# Reshaping a nanobody against a bacterial glutaredoxin domain

Let's begin with an isoleucine. It sits in a loop of our target, a bacterial glutaredoxin domain-containing protein, and offers a partner two things at once: a greasy side chain to lean against and a backbone open to hydrogen bonding.

Here is the target: MLKLEYNMKKIILFGKEDCGLCQGWKKKFENFSIPFSYFDIDDADNLTEFTLLGLTKIPTIIIGDKKFEGIKPSELSIDEIKKIIGI

And here is our starting nanobody: QVQLQESGGGLVQAGGSLRLSCAASGSSVKDLLMGWYRQAPGKQRELVAVIYSRIINYADSVKGRFTISRDNAKNTVYLQMDSLRPEDTAVYYCNALLISYDGQDYWGQGTQVTVSS

Modelled complex:
């Protein structure tokens, strides 16, 4: 993947358009200008990766090697996320 | 509660064909991520094919030989297996997943496919 850069960890959000909690996370990241990659599971490649990772729940947030499955926006603060990604 | 029943396994010679069926109850297969997995002796279970909404995907090892399909009226998912090889020998499992906040997957009991040379 993209380790790669400067110790900053990448945020991946698995979700879908008709998932209210997933849209809540998208808005939370956007409102706080937190960069993230949105993986819509209605896309074949994203769905396959979701399945291969053994995931069953959305929203799922992956930051480095940490997985937050079935996570509500209220359950992980922006401050906690900034600490995990190194900013 | 989703229940899955596989059928259609058996013994077949290499180059032959089998069609597996997975009959579901408790939820409509049109709303689920349905998949076929297989596990050969001494190996980890591996993905064979998935179908979700209009999306279909296959493992590289079965592309062009296997076809997953869905019959919503019968609430059944199929795996058509053509050009079978001895390395396709495994127990084949149907899996259903309701992807949600508290999502769960469900597994059938499996059906044995044995491909002889």
């Amino acid at each position: 993947m993209l380790k790669l850069e400067y110790n900053m960890k990448k945020i991946i959000l698995f979700g879908k358009e008709d998932c209210g909690l997933c849209q809540g996370w998208k808005k939370k990241f956007e409102n706080f200008s937190i960069p993230f990659s949105y993986f819509d599971i209605d896309d074949a490649d994203n769905l396959t990766e979701f399945t291969l990772l053994g995931l069953t729940k959305i929203p799922t947030i992956i930051i480095g090697d940490k997985k937050f499955e079935g996570i509500k926006p209220s359950e992980l603060s922006i401050d906690e996320i900034k600490k995990i990604i190194g900013i | 509660q989703v229940q899955l029943q596989e059928s259609g396994g058996g013994l077949v010679q290499a180059g032959g064909s089998l069609r597996l069926s997975c009959a579901a109850s408790g939820s409509s297969v049109k709303d689920l991520l349905m998949g076929w997995y297989r596990q050969a002796p001494g190996k980890q279970r591996e993905l064979v094919a998935v179908i979700y909404s209009r999306i279909i995907n296959y493992a590289d090892s079965v592309k062009g030989r296997f076809t997953i399909s869905r019959d919503n009226a019968k609430n059944t998912v199929y795996l058509q297996m053509d050009s079978l090889r001895p390395e396709d020998t495994a127990v084949y499992y149907c899996n259903a997943l309701l992807i949600s906040y508290d999502g769960q997957d469900y597994w059938g009991q499996g059906t044995q496919v044995t491909v002889s040379s």

Every structure is a prediction, and every verdict on binding is computed from those models rather than measured. Residues are numbered sequentially along each chain, not by an antibody scheme.

That isoleucine is target Ile58. In the nanobody's third binding loop, CDR3, Ser100 and Tyr101 pair their backbones with it, while Ile99 rests against it and against target Ile41 and Phe50. CDR1 and CDR2 gather around target Leu47, on a helix. Each mutant is made from, and compared with, the best design so far, which we call the parent sequence.

## Serine 100 to glycine

We first change serine 100 to glycine, in CDR3, and get a poorer predicted binder. Ser100 bonds to target Ile58 through its backbone, which glycine could also do, yet the mutant has no reliable placement on the target. Perhaps glycine leaves this version of the loop too flexible. Serine stays.

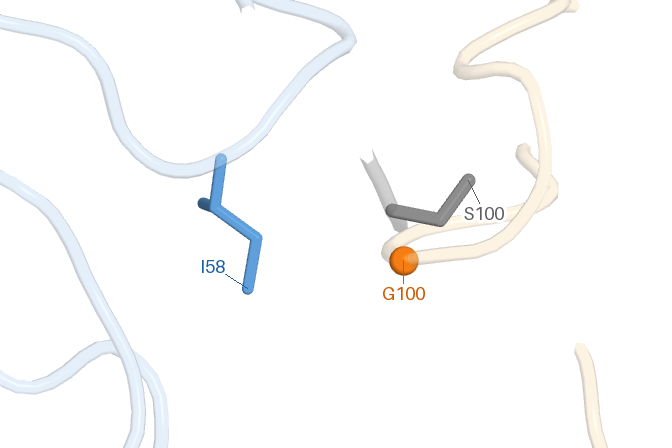
Serine 100 to glycine beside target Ile58, with the old side chain in gray, the new residue in orange and the target in blue. Each close-up shows one of several predicted models, with close polar atoms joined by dashes; some don't hold up in repeat predictions, and the text doesn't count them.

## Isoleucine 99 to valine, tyrosine 101 to phenylalanine, glycine 103 to glutamate

Now take isoleucine 99 to valine, tyrosine 101 to phenylalanine and glycine 103 to glutamate. This CDR3 mutant is expected to be a much weaker binder, so we drop it. In the parent sequence, Ile99 meets the target's hydrophobic patch, Tyr101 lies against target Leu21 and Lys72, and the backbone of Gly103 bonds to target Thr56. We have removed a carbon and a hydroxyl and added a charge, and without a trustworthy model we cannot say which matters.

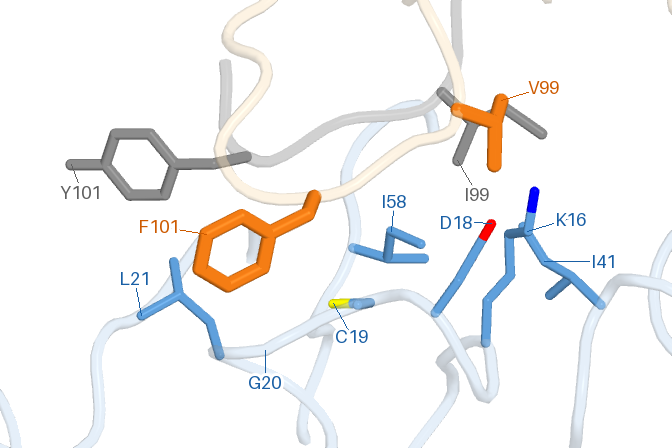
Isoleucine 99 to valine and tyrosine 101 to phenylalanine, with target residues including Leu21, Ile41 and Ile58.

## Isoleucine 99 to histidine, aspartate 102 to asparagine

Pairing isoleucine 99 to histidine with aspartate 102 to asparagine gives a far poorer predicted binder, and neither swap is kept. Asp102 only grazes target Lys57, whereas Ile99 sits among target Ile41, Phe50 and Ile58. A polar ring plausibly suits that oily company badly, but the swaps come together and the new contacts are uncertain.

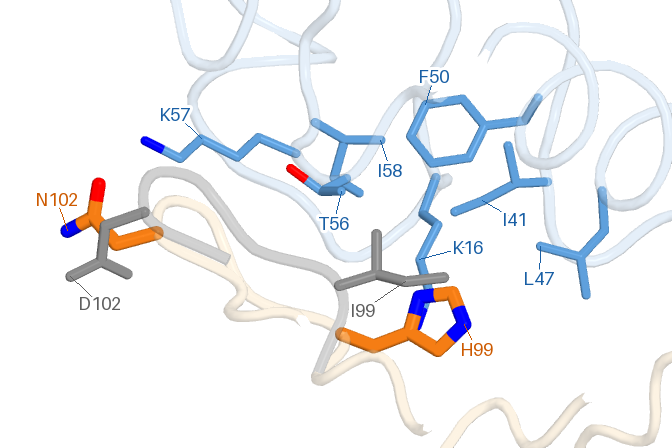
Isoleucine 99 to histidine and aspartate 102 to asparagine, near target Ile41, Phe50, Lys57 and Ile58.

## Tyrosine 101 to proline

With tyrosine 101 to proline, we expect a weaker binder. Tyr101 lays its side chain against target Leu21 and Lys72 and pairs its backbone with target Ile58. Proline has neither an aromatic ring nor an amide hydrogen, so it could disturb both roles, although the modelled complex is too uncertain to show this. We keep tyrosine.

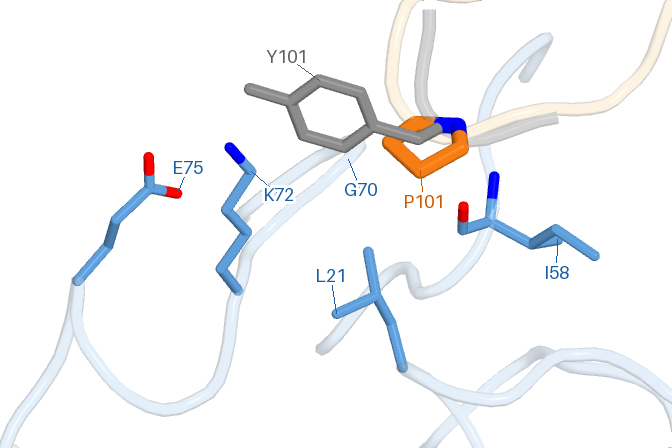
Tyrosine 101 to proline, with target Leu21, Ile58, Gly70, Lys72 and Glu75.

## Leucine 33 to phenylalanine

Over in CDR1, leucine 33 to phenylalanine makes a poorer predicted binder. The nanobody's Leu33 touches target Leu47, one aliphatic side chain against another. Phenylalanine is hydrophobic too, but its broad, rigid ring may fit less easily against the helix. No dependable arrangement emerges to check that idea, and the parent sequence stands.

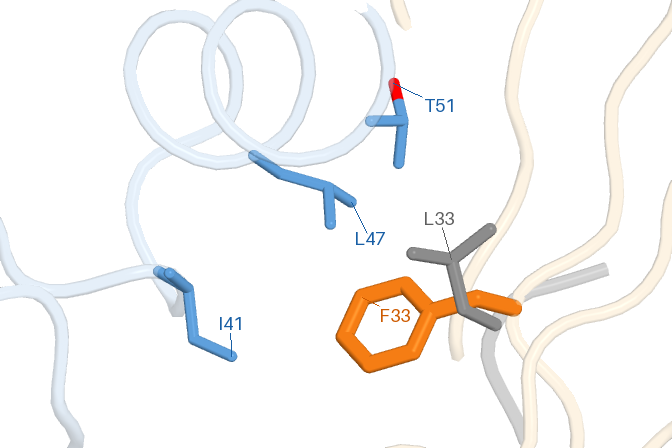
Leucine 33 to phenylalanine, facing target Ile41, Leu47 and Thr51.

## Tyrosine 52 to lysine, serine 100 to tyrosine, tyrosine 101 to phenylalanine

This mutant combines tyrosine 52 to lysine, serine 100 to tyrosine and tyrosine 101 to phenylalanine, and is expected to be a far weaker binder. Tyr52, in CDR2, hydrogen-bonds to target Lys16 and leans on target Leu47, so a lysine here could bring two positive charges together. The CDR3 swaps alter both residues that pair with target Ile58. Any of these might contribute, and the mutant cannot be placed with confidence. We set it aside.

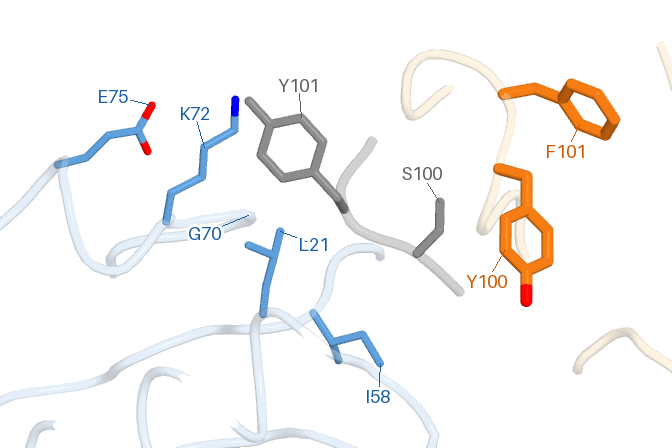
Tyrosine 101 to phenylalanine and serine 100 to tyrosine, laid onto the earlier design's pose near target Leu21, Ile58 and Lys72.

## Leucine 97 to isoleucine

At the base of CDR3, leucine 97 to isoleucine makes a better predicted binder. Both side chains rest on target Thr56, so the contacts do not explain the gain. Isoleucine branches closer to the backbone and favors extended conformations, which might steady the foot of the loop. This mutant becomes the parent sequence.

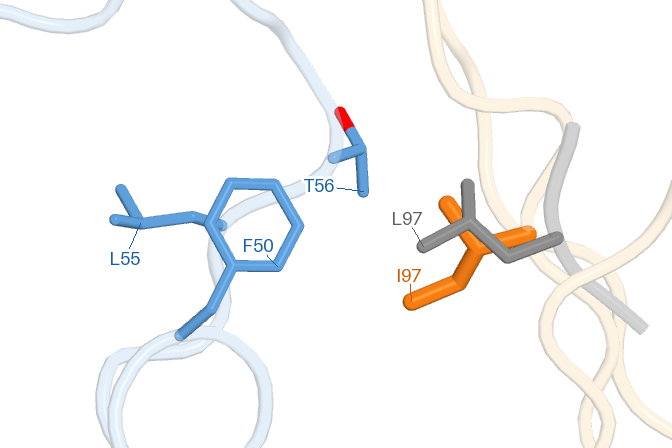
Leucine 97 to isoleucine, with target Phe50, Leu55 and Thr56.

## Isoleucine 55 to threonine

In CDR2, isoleucine 55 to threonine leaves predicted binding about where it is. Ile55 lies across target Asp42, Asp43, Ala44 and Leu47. Threonine gives up Asp43, retains the others and adds a hydrogen bond to the backbone of Asp42. Elsewhere, nanobody Leu33 reaches target Phe50, and nanobody Val50 meets target Leu47 and Thr51. These additions may simply offset the lost hydrophobic surface, and the parent sequence is unchanged.

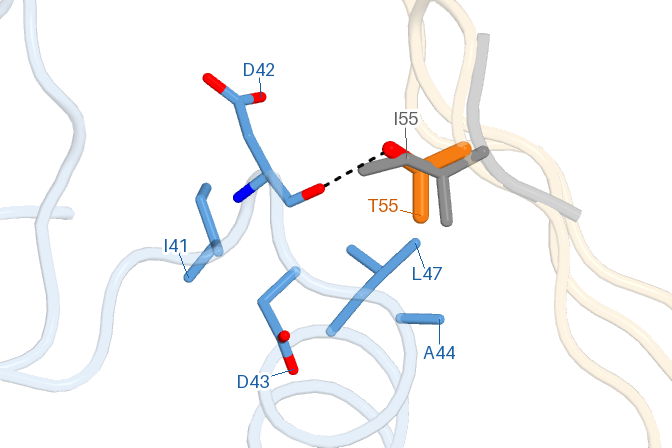
Isoleucine 55 to threonine, alongside target Ile41 through Ala44 and Leu47.

## Isoleucine 55 to threonine, leucine 98 to lysine, isoleucine 99 to valine

Now combine isoleucine 55 to threonine with leucine 98 to lysine and isoleucine 99 to valine. The result is expected to be a stronger binder, and all three swaps go forward. Thr55 again bonds to the backbone of target Asp42. Lys98, like the leucine it replaces, hardly meets target Thr56, and the shorter Val99 retains target Phe50 and Ile58 while losing Ile41.

The surrounding contacts shift as well. Nanobody Leu33 gains target Phe50 and Thr51, nanobody Val50 gains target Leu47, and the nanobody's own framework Leu47 leaves target Thr51. Since threonine alone makes little difference, the CDR3 swaps probably contribute, but we cannot single out either.

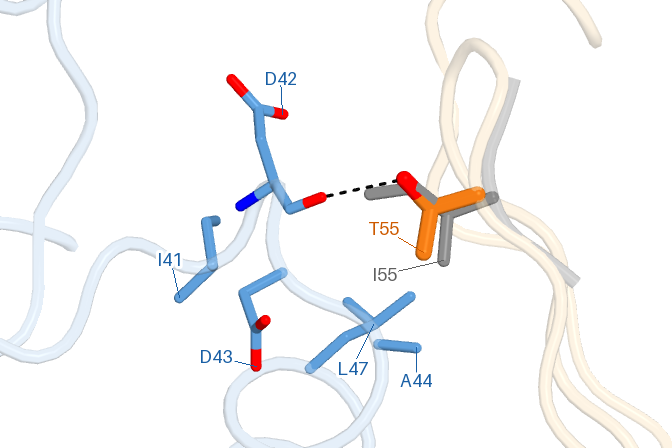
Isoleucine 55 to threonine in this combination, with target Ile41 through Ala44 and Leu47.

## Serine 100 to glycine, beside Val99

On this parent sequence, serine 100 to glycine yields about as good a predicted binder as before. Glycine preserves the backbone pairing with target Ile58 and extends it to target Thr56, but the added bond brings no clear benefit, so serine remains. Notice that the same swap is unfavorable in the starting nanobody: its effect depends on the sequence around it.

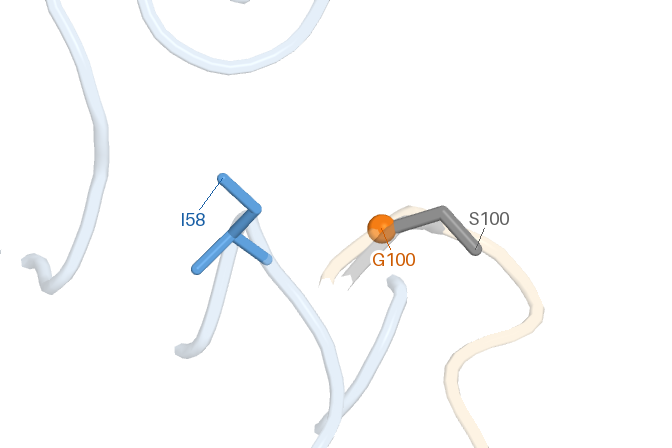
Serine 100 to glycine, next to target Ile58.

## Glutamine 104 to alanine

Changing glutamine 104 to alanine gives neither a better nor a poorer predicted binder. Either residue at this CDR3 position only brushes target Thr56, so there is probably little at the interface to lose by shortening the side chain. We do not carry the swap forward.

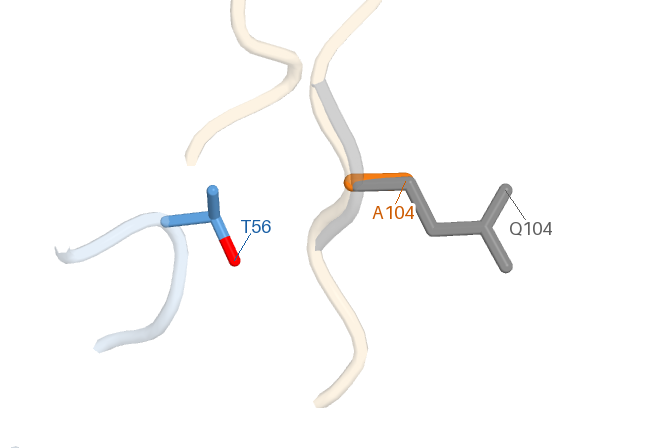
Glutamine 104 to alanine, near target Thr56.

## Valine 99 to isoleucine, aspartate 105 to serine

Next come valine 99 to isoleucine and aspartate 105 to serine, and expected binding is essentially unchanged. Isoleucine recovers the contact with target Ile41, while serine largely withdraws from target Thr56, where the aspartate rests. Target Thr51 also trades nanobody partners, gaining Leu47 and Val50 and losing Leu33. Position 99 seems to accept either branched side chain, though the two swaps could be masking each other. We stay with the parent sequence.

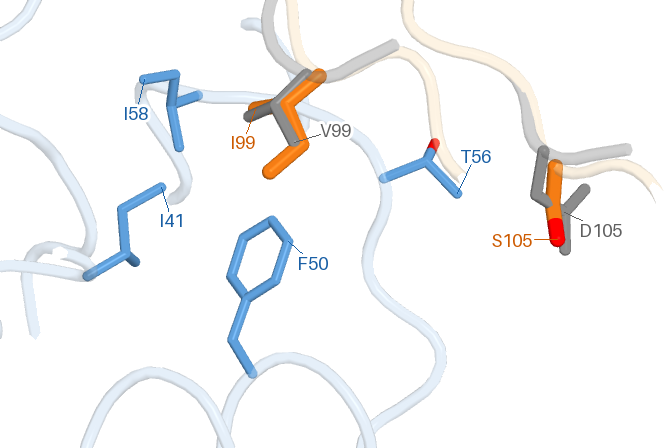
Valine 99 to isoleucine and aspartate 105 to serine, with target Ile41, Phe50, Thr56 and Ile58.

## Serine 100 to leucine

Serine 100 to leucine produces a much poorer predicted binder, and here one swap is responsible. Ser100 must lie close to target Ile58 for their backbones to bond, and a bulky side chain may obstruct that approach. This is an inference, because the mutant finds no convincing position on the target. We discard it.

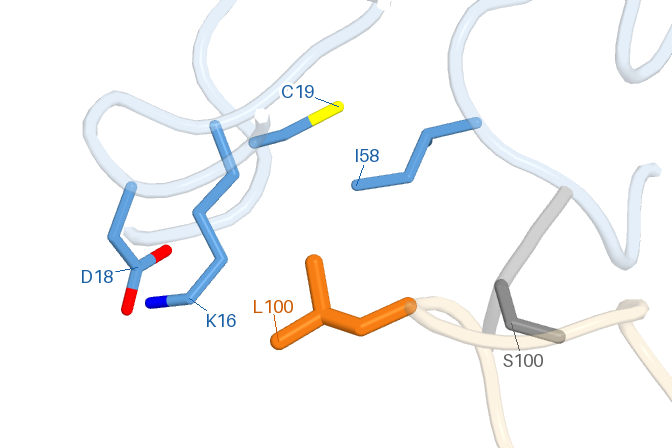
Serine 100 to leucine, with target Lys16, Asp18, Cys19 and Ile58.

## Leucine 33 to isoleucine, isoleucine 56 to valine, glycine 103 to lysine

Here each binding loop gets a swap: leucine 33 to isoleucine, isoleucine 56 to valine and glycine 103 to lysine. We expect a far weaker binder and keep none of them. By now Leu33 spans target Leu47, Phe50 and Thr51, while Ile56 scarcely reaches target Ala44 and Gly103 bonds through its backbone to target Thr56. Altered branching at 33 or a long side chain at 103 could be the trouble, but we have no reliable structure to help us choose.

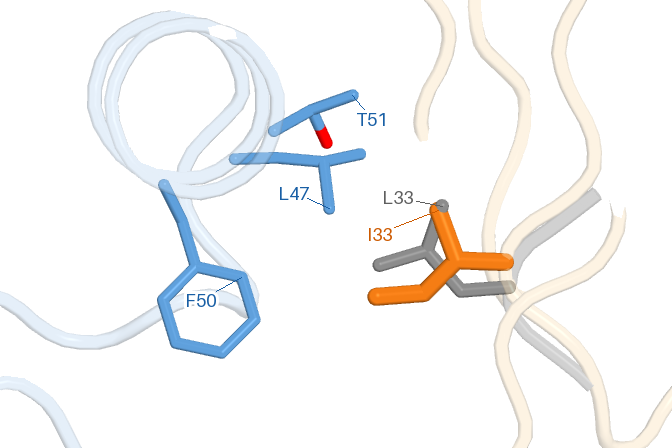
Leucine 33 to isoleucine, facing target Leu47, Phe50 and Thr51.

## Serine 100 to glycine, aspartate 105 to serine

Pairing serine 100 to glycine with aspartate 105 to serine gives a better predicted binder, which becomes the parent sequence. Gly100 bonds to the backbones of both target Thr56 and Ile58, where serine bonds only to Ile58. Ser105 has much less contact with target Thr56 than the aspartate, and removes a negative charge.

Recall that glycine alone makes the same bonds without a gain, and that Ser105 brings none alongside Ile99. The swaps may therefore cooperate, but we never see Ser105 alone, and the contacts do not settle the question.

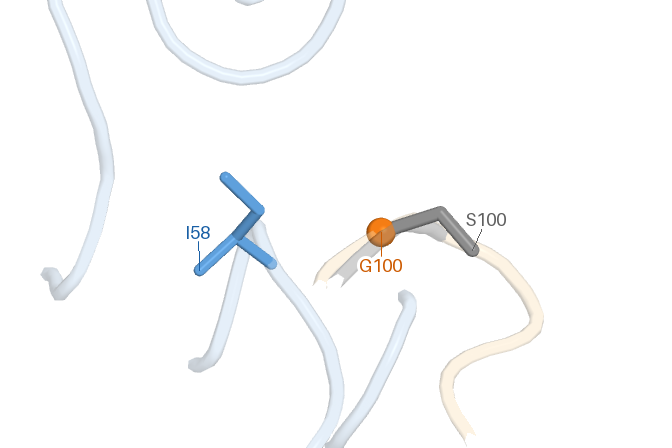
Serine 100 to glycine in this pairing, beside target Ile58.

## Glycine 100 to phenylalanine, aspartate 102 to threonine

With glycine 100 to phenylalanine and aspartate 102 to threonine, the nanobody is expected to be a much weaker binder. Gly100 pairs with target Thr56 and Ile58, whereas Asp102 only skims target Lys57. The new contacts are unresolved, but after the leucine result, crowding at position 100 is the likelier explanation. Neither swap stays.

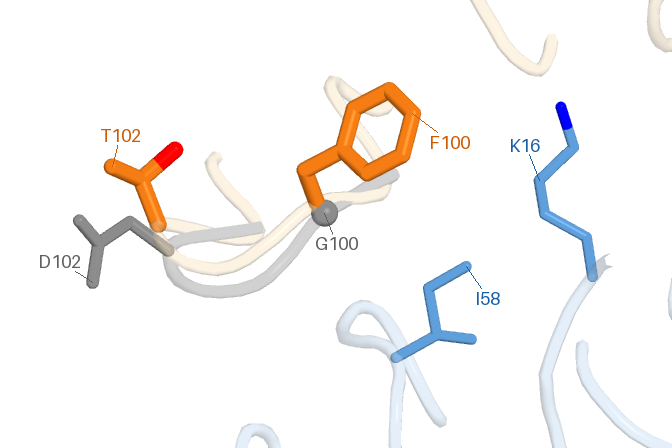
Glycine 100 to phenylalanine and aspartate 102 to threonine, with target Lys16 and Ile58.

## Glycine 100 to lysine, tyrosine 101 to arginine, serine 105 to leucine

Together, glycine 100 to lysine, tyrosine 101 to arginine and serine 105 to leucine make a far poorer predicted binder. In the parent sequence, which we retain, Tyr101 lies against target Leu21, Gly70 and Lys72, and Ser105 is peripheral. Besides adding bulk at 100, the mutant brings two positive charges toward a site bordered by lysines. Crowding and repulsion are both plausible, though no credible complex is available to show either.

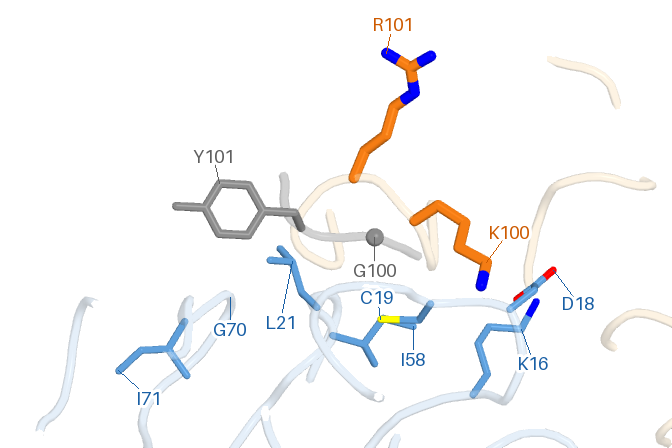
Tyrosine 101 to arginine and glycine 100 to lysine, laid onto the earlier design's pose near target Lys16, Leu21, Ile58 and Gly70.

## Tyrosine 52 to phenylalanine, valine 99 to alanine

Take tyrosine 52 to phenylalanine and valine 99 to alanine, and we expect a much weaker binder. Tyr52 now rests on target Ile41 and Leu47, and Val99 on target Phe50 and Ile58. Phenylalanine preserves the ring, while alanine may be too short to reach its hydrophobic partners. Still, the mutant's placement is uncertain, and the missing hydroxyl could matter too. Both swaps are dropped.

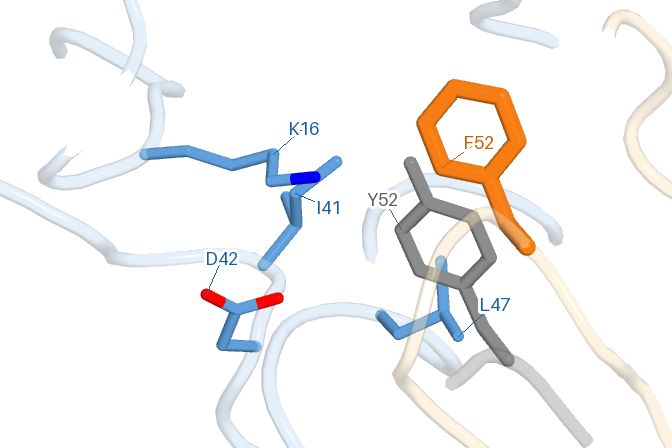
Tyrosine 52 to phenylalanine, with target Lys16, Ile41, Asp42 and Leu47.

## Glycine 100 to phenylalanine, glycine 103 to serine

Glycine 100 to phenylalanine, joined by glycine 103 to serine, gives a far poorer predicted binder. Both glycines use their backbones to bond to target Thr56, and side chains could crowd that approach or restrict the loop's shape. Without a dependable model or separate swaps, we cannot divide the effect between them. The parent sequence holds.

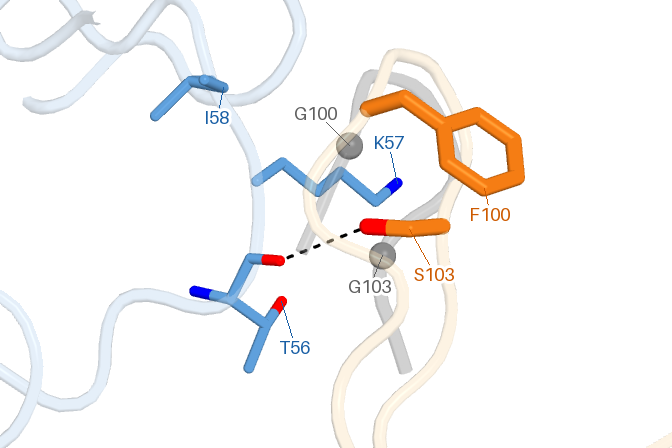
Glycine 100 to phenylalanine and glycine 103 to serine, along target Thr56, Lys57 and Ile58.

## What this target wants from a binder

Our best design overall is this one: QVQLQESGGGLVQAGGSLRLSCAASGSSVKDLLMGWYRQAPGKQRELVAVIYSRTINYADSVKGRFTISRDNAKNTVYLQMDSLRPEDTAVYYCNAIKVGYDGQSYWGQGTQVTVSS

It carries isoleucine 55 to threonine, leucine 97 to isoleucine, leucine 98 to lysine, isoleucine 99 to valine, serine 100 to glycine and aspartate 105 to serine. It is a far better predicted binder than the starting nanobody, although confidence in its modelled interface is only moderate.

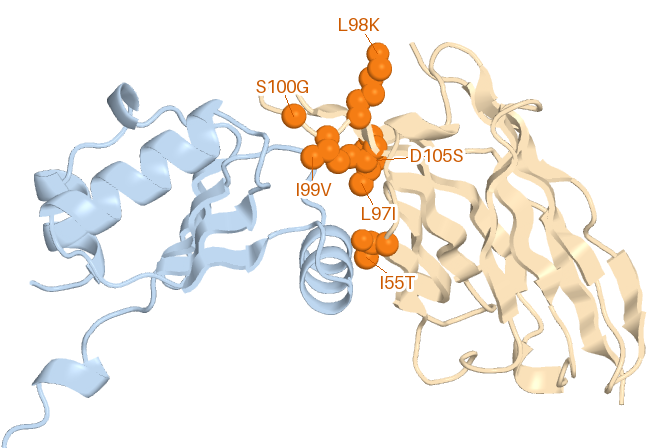
The whole final complex, with the target in pale blue, the nanobody in pale orange and the side chains that differ from the start as orange spheres.

So what do the predictions favor? First, a CDR3 whose backbone can lie along target Thr56 to Ile58, bonding through nanobody positions 100, 101 and 103. They favor a small residue at 100, with glycine doing best in the company of Ser105. They also favor branched hydrophobic side chains nearby: isoleucine at 97 against target Thr56, and valine or isoleucine at 99 against target Phe50 and Ile58. Tyr101 and Gly103 are worth keeping, though the evidence for Gly103 comes only from combined swaps.

Second, they favor hydrophobic cover for target Leu47, supplied by nanobody Leu33, Val50 and Tyr52. At the edge of that patch, the nanobody's polar Thr55 bonds to target Asp42, and its Asn57 to target Ala44 and Thr48. Positions 98 and 104 contribute little direct contact.

Finally, the predictions argue against bulk at 100, proline at 101 and phenylalanine at 33. More tentatively, they discourage a polar or very short side chain at 99 and added positive charge facing the target's lysines. And because one swap can fare differently in different parent sequences, each of these preferences needs checking alongside its neighbors.